Nanobody variants against an SseB N-terminal domain protein

The target was an SseB protein N-terminal domain-containing protein from Actinomycetes: MSYSVFVQRFAHGDAAPMDDALAQELLAPYVVRSEPEFGFVRIAASDGGRADVYASPGSLMVSRFSWGGILDVLAGLVERLDAVLLLQEGVAVLATAGQRAHLPPELQPDAVVVDLTGAAVRAVIEGL

The starting binder was this nanobody, numbered sequentially along its chain: EVQLVESGGGLVQAGGSLRLSCVASGIISDNRFMAWYRQPPGNERDWVATINQGNKWYADSVKGRFTVSRDNAKNTLYLQMNSLEPEDTATYYCWDIFRKIWGQGTLVTVSS

Modelled complex:
Amino acid sequence: MSYSVFVQRFAHGDAAPMDDALAQELLAPYVVRSEPEFGFVRIAASDGGRADVYASPGSLMVSRFSWGGILDVLAGLVERLDAVLLLQEGVAVLATAGQRAHLPPELQPDAVVVDLTGAAVRAVIEGL
Amino acid sequence: EVQLVESGGGLVQAGGSLRLSCVASGIISDNRFMAWYRQPPGNERDWVATINQGNKWYADSVKGRFTVSRDNAKNTLYLQMNSLEPEDTATYYCWDIFRKIWGQGTLVTVSS
Repeated sequence: MSYSVFVQRFAHGDAAPMDDALAQELLAPYVVRSEPEFGFVRIAASDGGRADVYASPGSLMVSRFSWGGILDVLAGLVERLDAVLLLQEGVAVLATAGQRAHLPPELQPDAVVVDLTGAAVRAVIEGL
Repeated sequence: EVQLVESGGGLVQAGGSLRLSCVASGIISDNRFMAWYRQPPGNERDWVATINQGNKWYADSVKGRFTVSRDNAKNTLYLQMNSLEPEDTATYYCWDIFRKIWGQGTLVTVSS
């Protein structure tokens, strides 16, 4: 499975900085492997689900993720960072309706507002 | 209406290199996510690389061999492809994630 998603904050119609230190703090309890020179961590949830996370300044790419508990971890991360989940097809998954106005105009029409859980994220991805 | 035009494809022997270009008719500034995809013959379109500002991400199959870059002054996205393998044979597409538009593609054929 080569599907990738991005954790990205938007403000005023544009990409905006995220709290990178908070992102690292929130991921830390789940890290099972780290390659800091490449901005890489592998995370795991208690159900054995995994994801690969590539951190760059102000952005995270997440790949090779399992369905289940790891998606709940990622959904919580997105919410805590005041970010959205940008799917590689150009659909933004939002935690609140108010976030829509902060997206670039091109992303606004197809953005979806969900109760931000792993199950909701999975449902959006599978419905594409 | 913004359009994306890819170029730079062709026939190359395994181990060779190519640089693909994607020229946009509209602004593709640093804050915009842009991507490369490829479609091998008879297969689905697969993600290759994404760029946003200075951040670059690559599919595992191309990591270390391909480099994505952007020249904002020229509204051009690049894909430098080194150490090409027959498995890299595909039509390569530029993807503007925000506008949800594809280019028409440029064919890369890697002979063994």

All structures were computed, and every statement about binding rests on a prediction rather than a measurement.

The first variant made three substitutions in the binder: Trp57→Ile in CDR2, and Ile97→Val and Phe98→Trp in CDR3. Trp57 had rested on the target's Phe6, Ser59 and Met61, Ile97 on its Leu86, and Phe98 on its Phe10, Pro104 and Leu107. Predicted affinity decreased sharply. The pose shifted, and although Trp98 kept the same partners, Ile57 held only Met61 and Val97 made little contact. Shrinking two hydrophobic side chains probably left the interface underfilled.

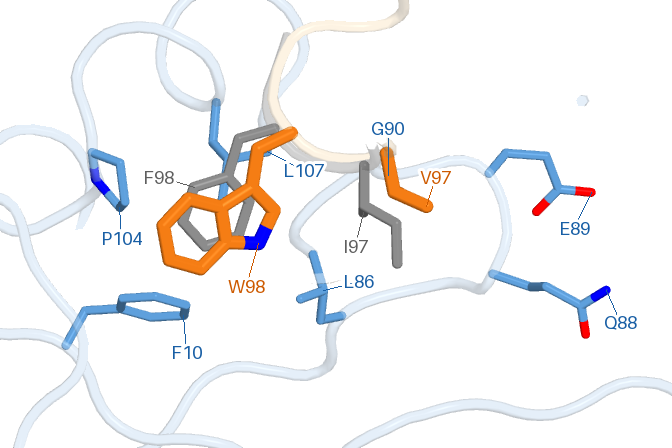
Phe98→Trp and Ile97→Val near target Phe10, Leu86, Pro104 and Leu107, with old side chains gray, new ones orange and target residues blue. Here and below, any dashes link polar atoms that lie close in one sampled model; the text follows the consensus of the predictions, so the two can differ.

Again from the start, Ile97→Thr was combined with Arg32→Asn and Phe33→Leu in CDR1. Arg32 had formed a salt bridge with target Glu106, while Phe33 lay against target Phe6, Gln8 and Leu86. This was predicted to diminish binding. Thr97 still reached Leu86 and Leu33 kept Phe6, but Asn32 found no stable partner, making the lost charge pair a plausible cause.

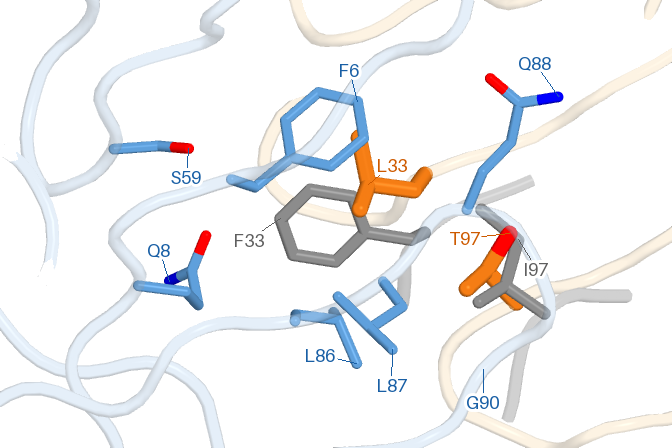
Ile97→Thr and Phe33→Leu near target Phe6, Gln8 and Leu86.

Phe33→Trp, Asn55→Arg, Ile97→Asp and Arg99→Tyr came next. Phe33 and Ile97 shared target Leu86, Asn55 touched target Ser56 and hydrogen-bonded to the Pro57 backbone, and Arg99 grazed target Glu106. The set was predicted to destabilize the complex severely. No reliable pose emerged, though a carboxylate beside a leucine would be expected to be costly to bury.

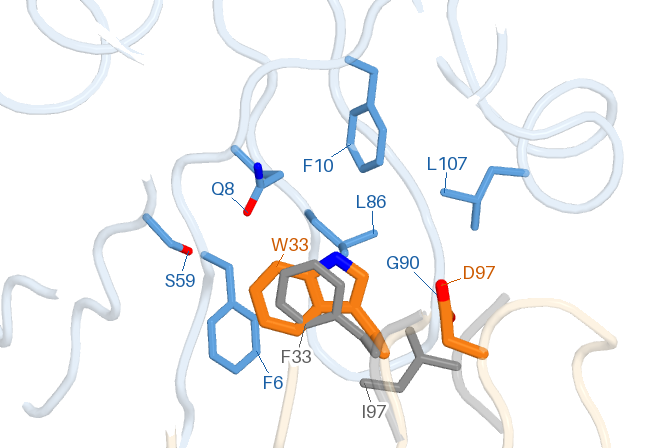
Phe33→Trp and Ile97→Asp, laid onto the earlier pose, near target Phe6, Gln8 and Leu86.

Another variant carried Phe33→Gly, Trp57→Gln and Arg99→Lys, replacing two rings that lay on target Phe6 and the arginine at the edge of target Glu106. Predicted affinity fell steeply. Lys99 gained a salt bridge to Glu106 and Gln57 touched Tyr54 and Met61, but Gly33 held nothing. The new charge pair apparently could not repay the lost hydrophobic surface.

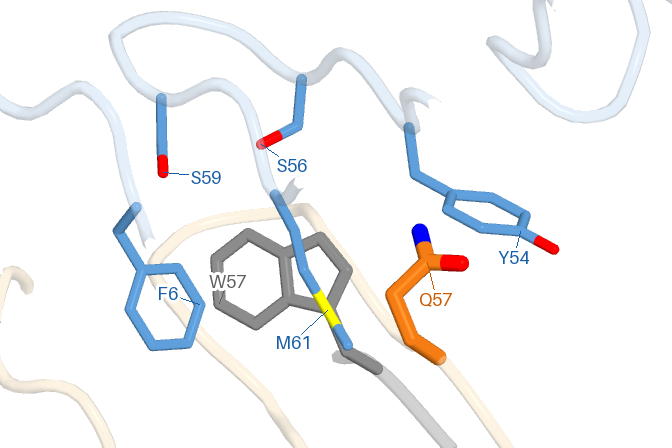
Trp57→Gln near target Phe6, Tyr54, Ser59 and Met61.

Asn52→Ile, Trp57→Leu and Lys100→Ile were then tried together. Asn52 had only brushed target Gln8, and Trp57 covered target Phe6, Ser59 and Met61. Lys100 paired with target Asp110 and hydrogen-bonded to the backbones of Gly90 and Glu106. The variant was predicted to diminish binding greatly and could not be placed with confidence. Losing the ring, the lysine's polar network or both could account for that.

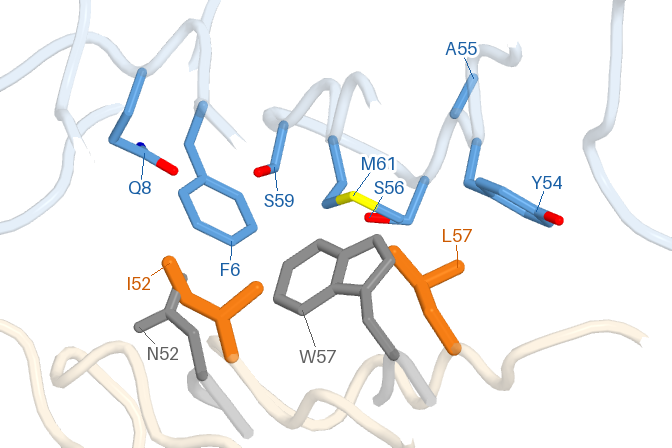
Trp57→Leu and Asn52→Ile near target Phe6, Gln8, Ser59 and Met61.

Phe33→Leu, Trp57→Phe and Ile97→Leu reshaped three side chains that between them covered target Phe6, Gln8, Ser59, Met61 and Leu86. They were predicted to stabilize the complex, and this variant replaced the start as the incumbent. Leu33 kept only Phe6, Phe57 lay on Tyr54, Ser56 and Met61, and Leu97 spread across Phe6, Leu86, Gln88 and Gly90. The binder's Tyr37 also gained a hydrogen bond to Gln88. The three probably fitted the surface better while staying hydrophobic, though their shares could not be separated.

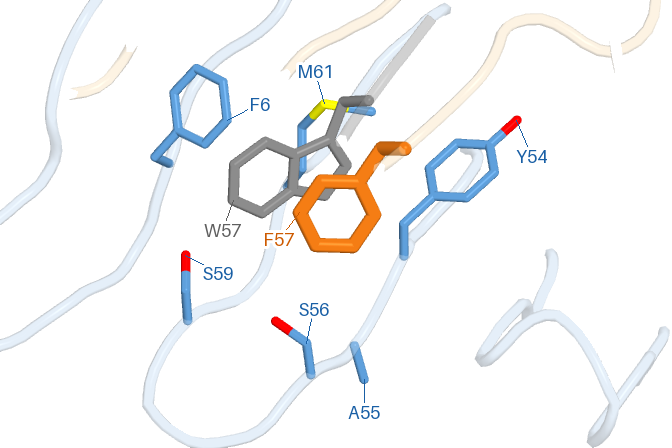
Trp57→Phe near target Phe6, Tyr54, Ser56 and Met61.

On that background came Gln53→Phe, Asn55→Leu and Trp95→Ser. Gln53 had touched target Ala15, Asn55 hydrogen-bonded to target Ser56 and the Pro57 backbone, and Trp95 lay on target Glu89 while bonding to the Gln88 backbone. Predicted affinity decreased. Phe53 and Leu55 rested on Pro57 and Ser56, Ser95 had no lasting contact, and the binder's CDR1 lost its links to Asp14 and Glu106. The greasier CDR2 seemingly did not make up for the missing polar contacts.

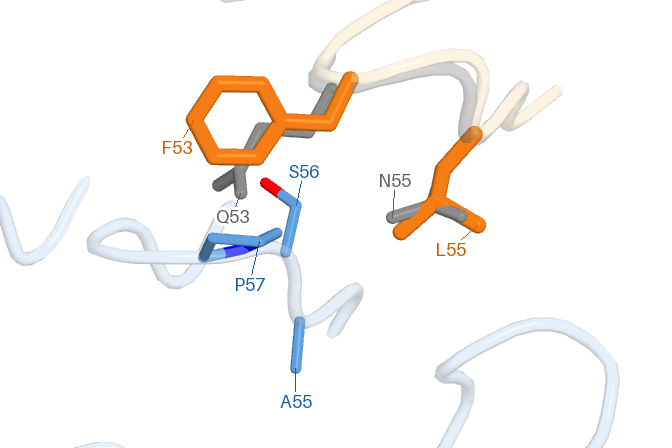
Asn55→Leu and Gln53→Phe near target Ala55, Ser56 and Pro57, with the old binder laid onto the new pose.

Tyr58→Asp, Leu97→Phe and Phe98→Leu altered a residue barely reaching target Tyr54 and the CDR3 pair covering target Leu86, Phe10, Pro104 and Leu107. The combination was predicted to destabilize the complex strongly, and no dependable pose was found. Swapping the ring and the leucine preserved hydrophobicity, so shape may have mattered here, although the added charge could also have contributed.

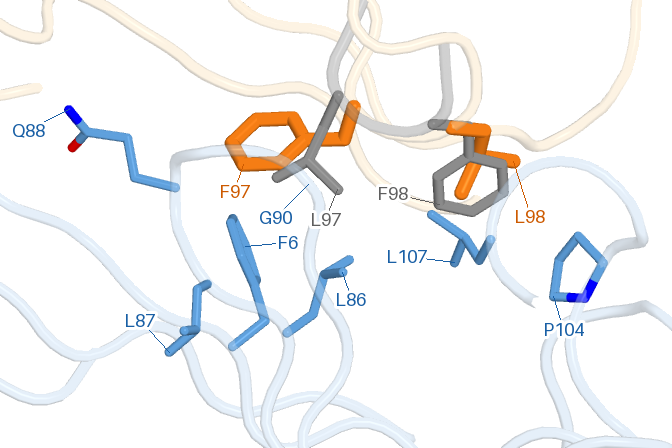
Leu97→Phe and Phe98→Leu near target Phe6, Leu86, Pro104 and Leu107.

Asn55→His, Lys56→Thr and Tyr58→His all fell in CDR2. Only Asn55 had been well engaged, at target Ser56 and Pro57; Lys56 had no steady partner and Tyr58 skimmed target Tyr54. This was predicted to boost binding, and all three were carried forward. His55 lay against Ser56 and Pro57, while Thr56 and His58 stayed peripheral. The binder's Trp47 gained a backbone hydrogen bond to target Ser2, but the contacts offered no clear explanation.

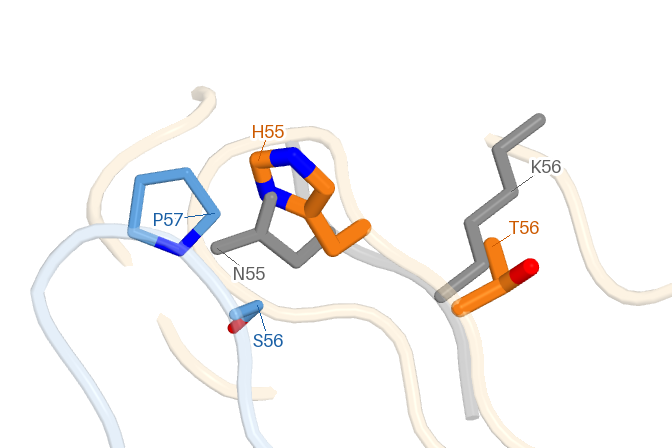
Asn55→His and Lys56→Thr near target Ser56 and Pro57.

The next variant combined Arg32→Ser, Gln53→Glu and His55→Asn. Arg32 had paired with target Glu106, Gln53 made glancing contacts around target Ala15, and His55 sat on target Ser56 and Pro57. Predicted affinity dropped substantially. Glu53 touched Ala15 and Asn55 kept Ser56, but Ser32 was left without a partner, again pointing toward the salt bridge.

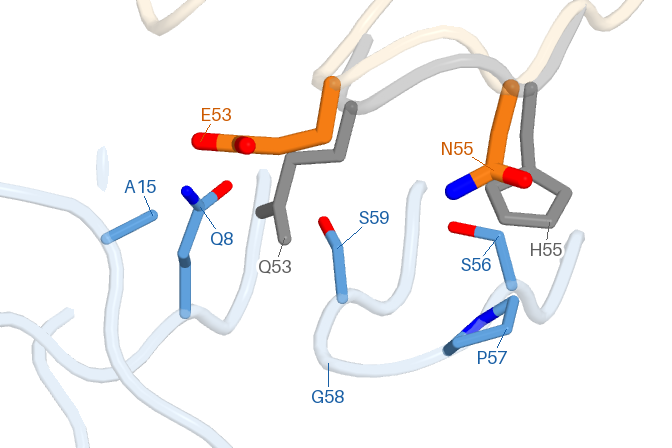
Gln53→Glu and His55→Asn near target Ala15, Ser56 and Pro57.

Asn31→Gly, Leu33→Phe and Phe98→Tyr followed. Asn31 had hydrogen-bonded to target Asp14 and touched Ala15, Leu33 sat on target Phe6, and Phe98 lay among target Phe10, Pro104 and Leu107. They were predicted to diminish binding. Phe33 recovered Gln8 and Leu86, but Gly31 lost its contacts and Tyr98 no longer met Phe10. A hydroxyl may have suited that nonpolar site poorly.

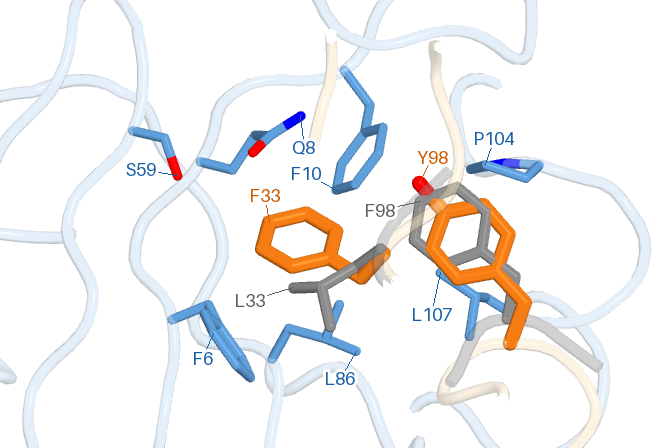
Phe98→Tyr and Leu33→Phe near target Phe6, Phe10, Pro104 and Leu107.

Leu33→Ile, His58→Ala and Trp95→Leu replaced residues that lay on target Phe6, skirted Tyr54 and rested on Glu89, respectively. Predicted affinity increased, making this the incumbent. Ile33 retained Phe6, Ala58 and Leu95 made only marginal contact, and the binder's Phe98 now also reached target Leu86. Less bulk may have let CDR3 settle, but the contacts changed too little to be sure.

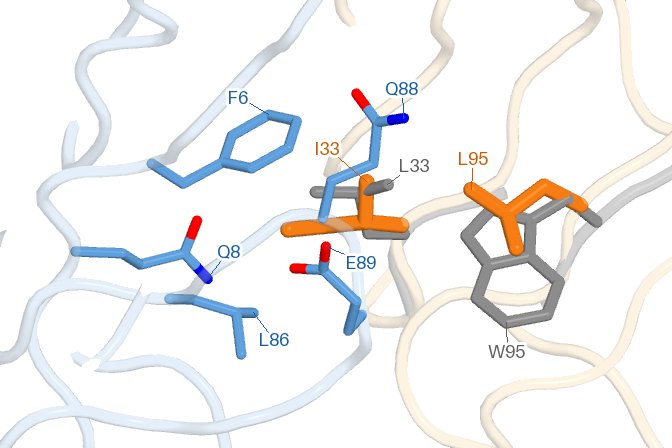
Leu33→Ile and Trp95→Leu near target Phe6, Gln88 and Glu89.

Thr50→Asp, Asn52→Ser, Gln53→Leu and Leu95→Ile were tested next. Thr50 had rested on target Phe6 and Met61, and Asn52 hydrogen-bonded to target Gln8 and Ser59; the other two were scarcely engaged. The variant was predicted to destabilize the complex markedly. Leu53 touched Ala15 and Ile95 held nothing, while Ser52 lost both hydrogen bonds and Asp50 put a charge against Phe6. Those last two changes were the likelier liabilities.

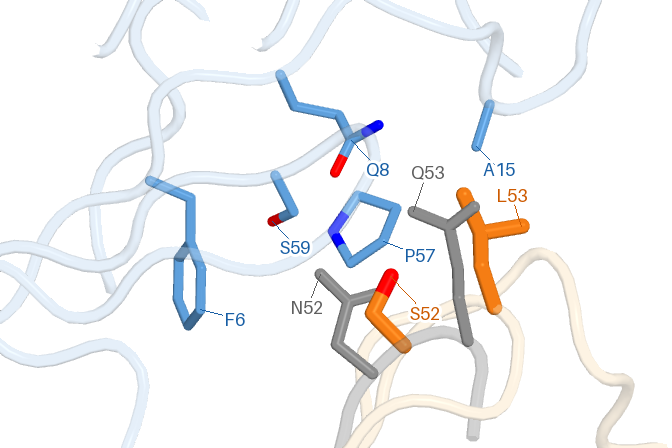
Gln53→Leu and Asn52→Ser near target Gln8, Ala15 and Ser59.

Ile33→Leu, Asn52→Phe, Gln53→Glu and His55→Asn then came together. Ile33 had touched target Phe6, Asn52 bonded to target Gln8 and Ser59, Gln53 grazed that neighborhood, and His55 lay on target Ser56 and Pro57. The four were predicted to boost binding and passed into the incumbent. Phe52 nestled against Phe6, Gln8, Phe10 and Ala15, plausibly gaining more from burial than the lost hydrogen bonds had supplied. Leu33 stayed on Phe6, Glu53 touched Ala15, and Asn55 bonded to the Pro57 backbone. The binder's framework added polar links to target Ser2, Ser4 and Arg64. Glu53 and Asn55 had also accompanied Ser32, which strengthened the suspicion that losing the arginine had hurt that variant.

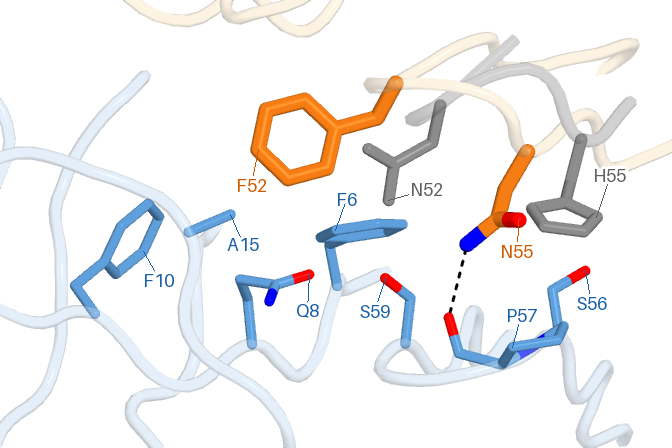
Asn52→Phe and His55→Asn near target Phe6, Gln8, Phe10, Ala15 and Pro57.

Arg32→Gln, Ala58→Tyr and Leu95→Trp changed the partner of target Glu106 and two residues that barely reached target Tyr54 and Gln88. Predicted affinity decreased greatly. All three new side chains made only faint contact, and the framework links to Ser2, Ser4 and Arg64 disappeared. A neutral amide probably could not stand in for arginine, and the restored rings added little.

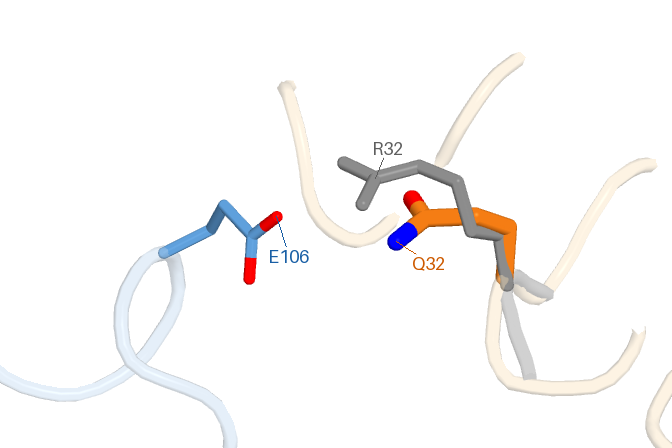
Arg32→Gln beside target Glu106.

Another variant bore Arg32→Tyr, Leu33→Arg and Phe57→Leu. The old residues had paired with target Glu106, covered target Phe6, and spanned target Phe6, Tyr54, Ser56, Ser59 and Met61, respectively. This was predicted to diminish binding drastically, with no trustworthy pose. Breaking the salt bridge, putting charge on a hydrophobic patch and removing a broad ring were each plausible causes.

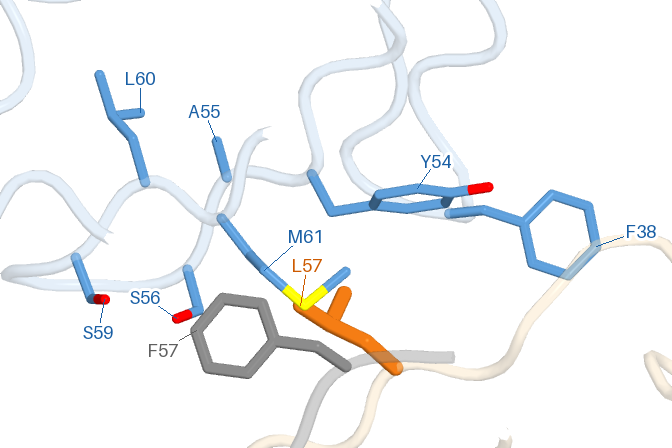
Phe57→Leu near target Tyr54, Ser56, Ser59 and Met61.

Glu53→Arg, Ala58→Ser and Phe98→Asn replaced a contact with target Ala15, a faint one with Tyr54, and the ring set among target Phe10, Pro104 and Leu107. The trio was predicted to destabilize the complex heavily. The pose was uncertain, but a small polar amide would be expected to fill the phenylalanine's site badly.

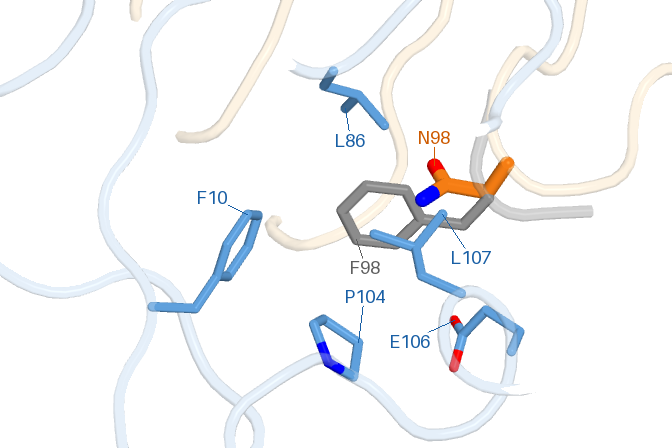
Phe98→Asn near target Phe10, Pro104 and Leu107.

Phe52→Tyr, Thr56→Glu and Leu97→Ile were also tried. Phe52 had contacted target Phe6, Gln8, Phe10 and Ala15, Thr56 brushed target Ser56, and Leu97 covered target Leu86, Gln88 and Gly90. Predicted affinity fell a long way. Tyr52 hydrogen-bonded to Gln8 and touched Ser59 but left Phe6, Phe10 and Ala15. Glu56 had no partner, and Ile97 lay on Phe6 and Leu86. The hydroxyl may have drawn the ring out of its hydrophobic seat.

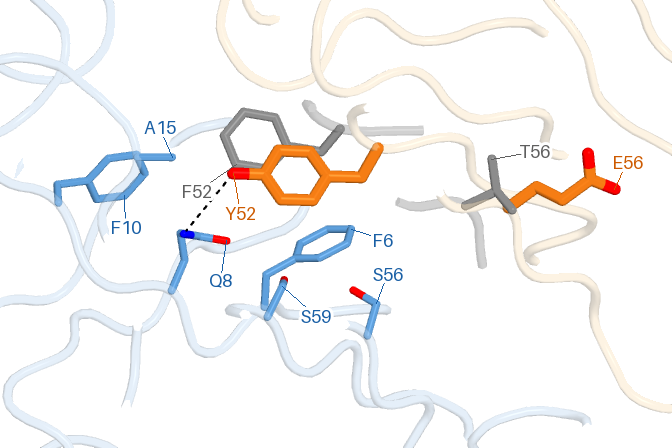
Phe52→Tyr and Thr56→Glu near target Phe6, Gln8, Phe10 and Ser56.

The best design was therefore the variant that introduced Phe52. It differed from the start by Phe33→Leu, Asn52→Phe, Gln53→Glu, Lys56→Thr, Trp57→Phe, Tyr58→Ala, Trp95→Leu and Ile97→Leu, and had a confidently modelled interface and much higher predicted affinity: EVQLVESGGGLVQAGGSLRLSCVASGIISDNRLMAWYRQPPGNERDWVATIFEGNTFAADSVKGRFTVSRDNAKNTLYLQMNSLEPEDTATYYCLDLFRKIWGQGTLVTVSS

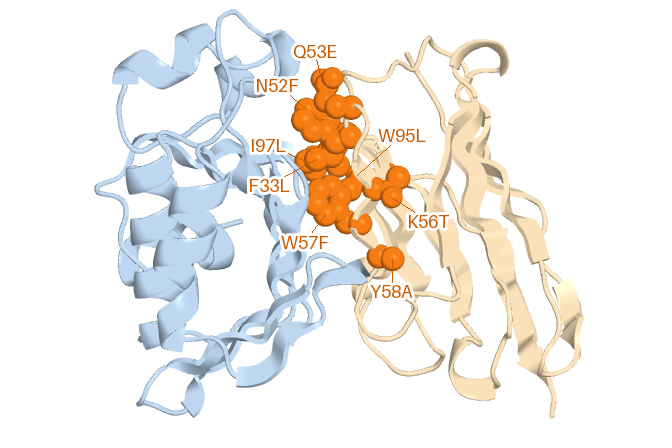
The final complex, with the target pale blue, the binder pale orange and side chains differing from the start as orange spheres.

Because substitutions always came in groups, the preferences at single positions remained inferences. The predictions favored hydrophobic cover for the target's strand face around Phe6, Met61 and Leu86, supplied by leucine or isoleucine at binder position 33, an aromatic ring at 57 and leucine at 97. They favored phenylalanine at 52, against target Phe6 and Phe10, and at 98, against target Phe10, Pro104 and Leu107. Around this core, the binder's Arg32 and Lys100 paired with target Glu106 and Asp110, and its framework Asp46, Asp60 and Lys63 met opposite charges on the target. Positions 58 and 95 did not need large rings, and 55 accepted asparagine or histidine. The predictions argued against removing Arg32, placing charge at 33, 50 or 97, losing the ring at 57, or replacing the phenylalanine at 52 or 98, even with tyrosine.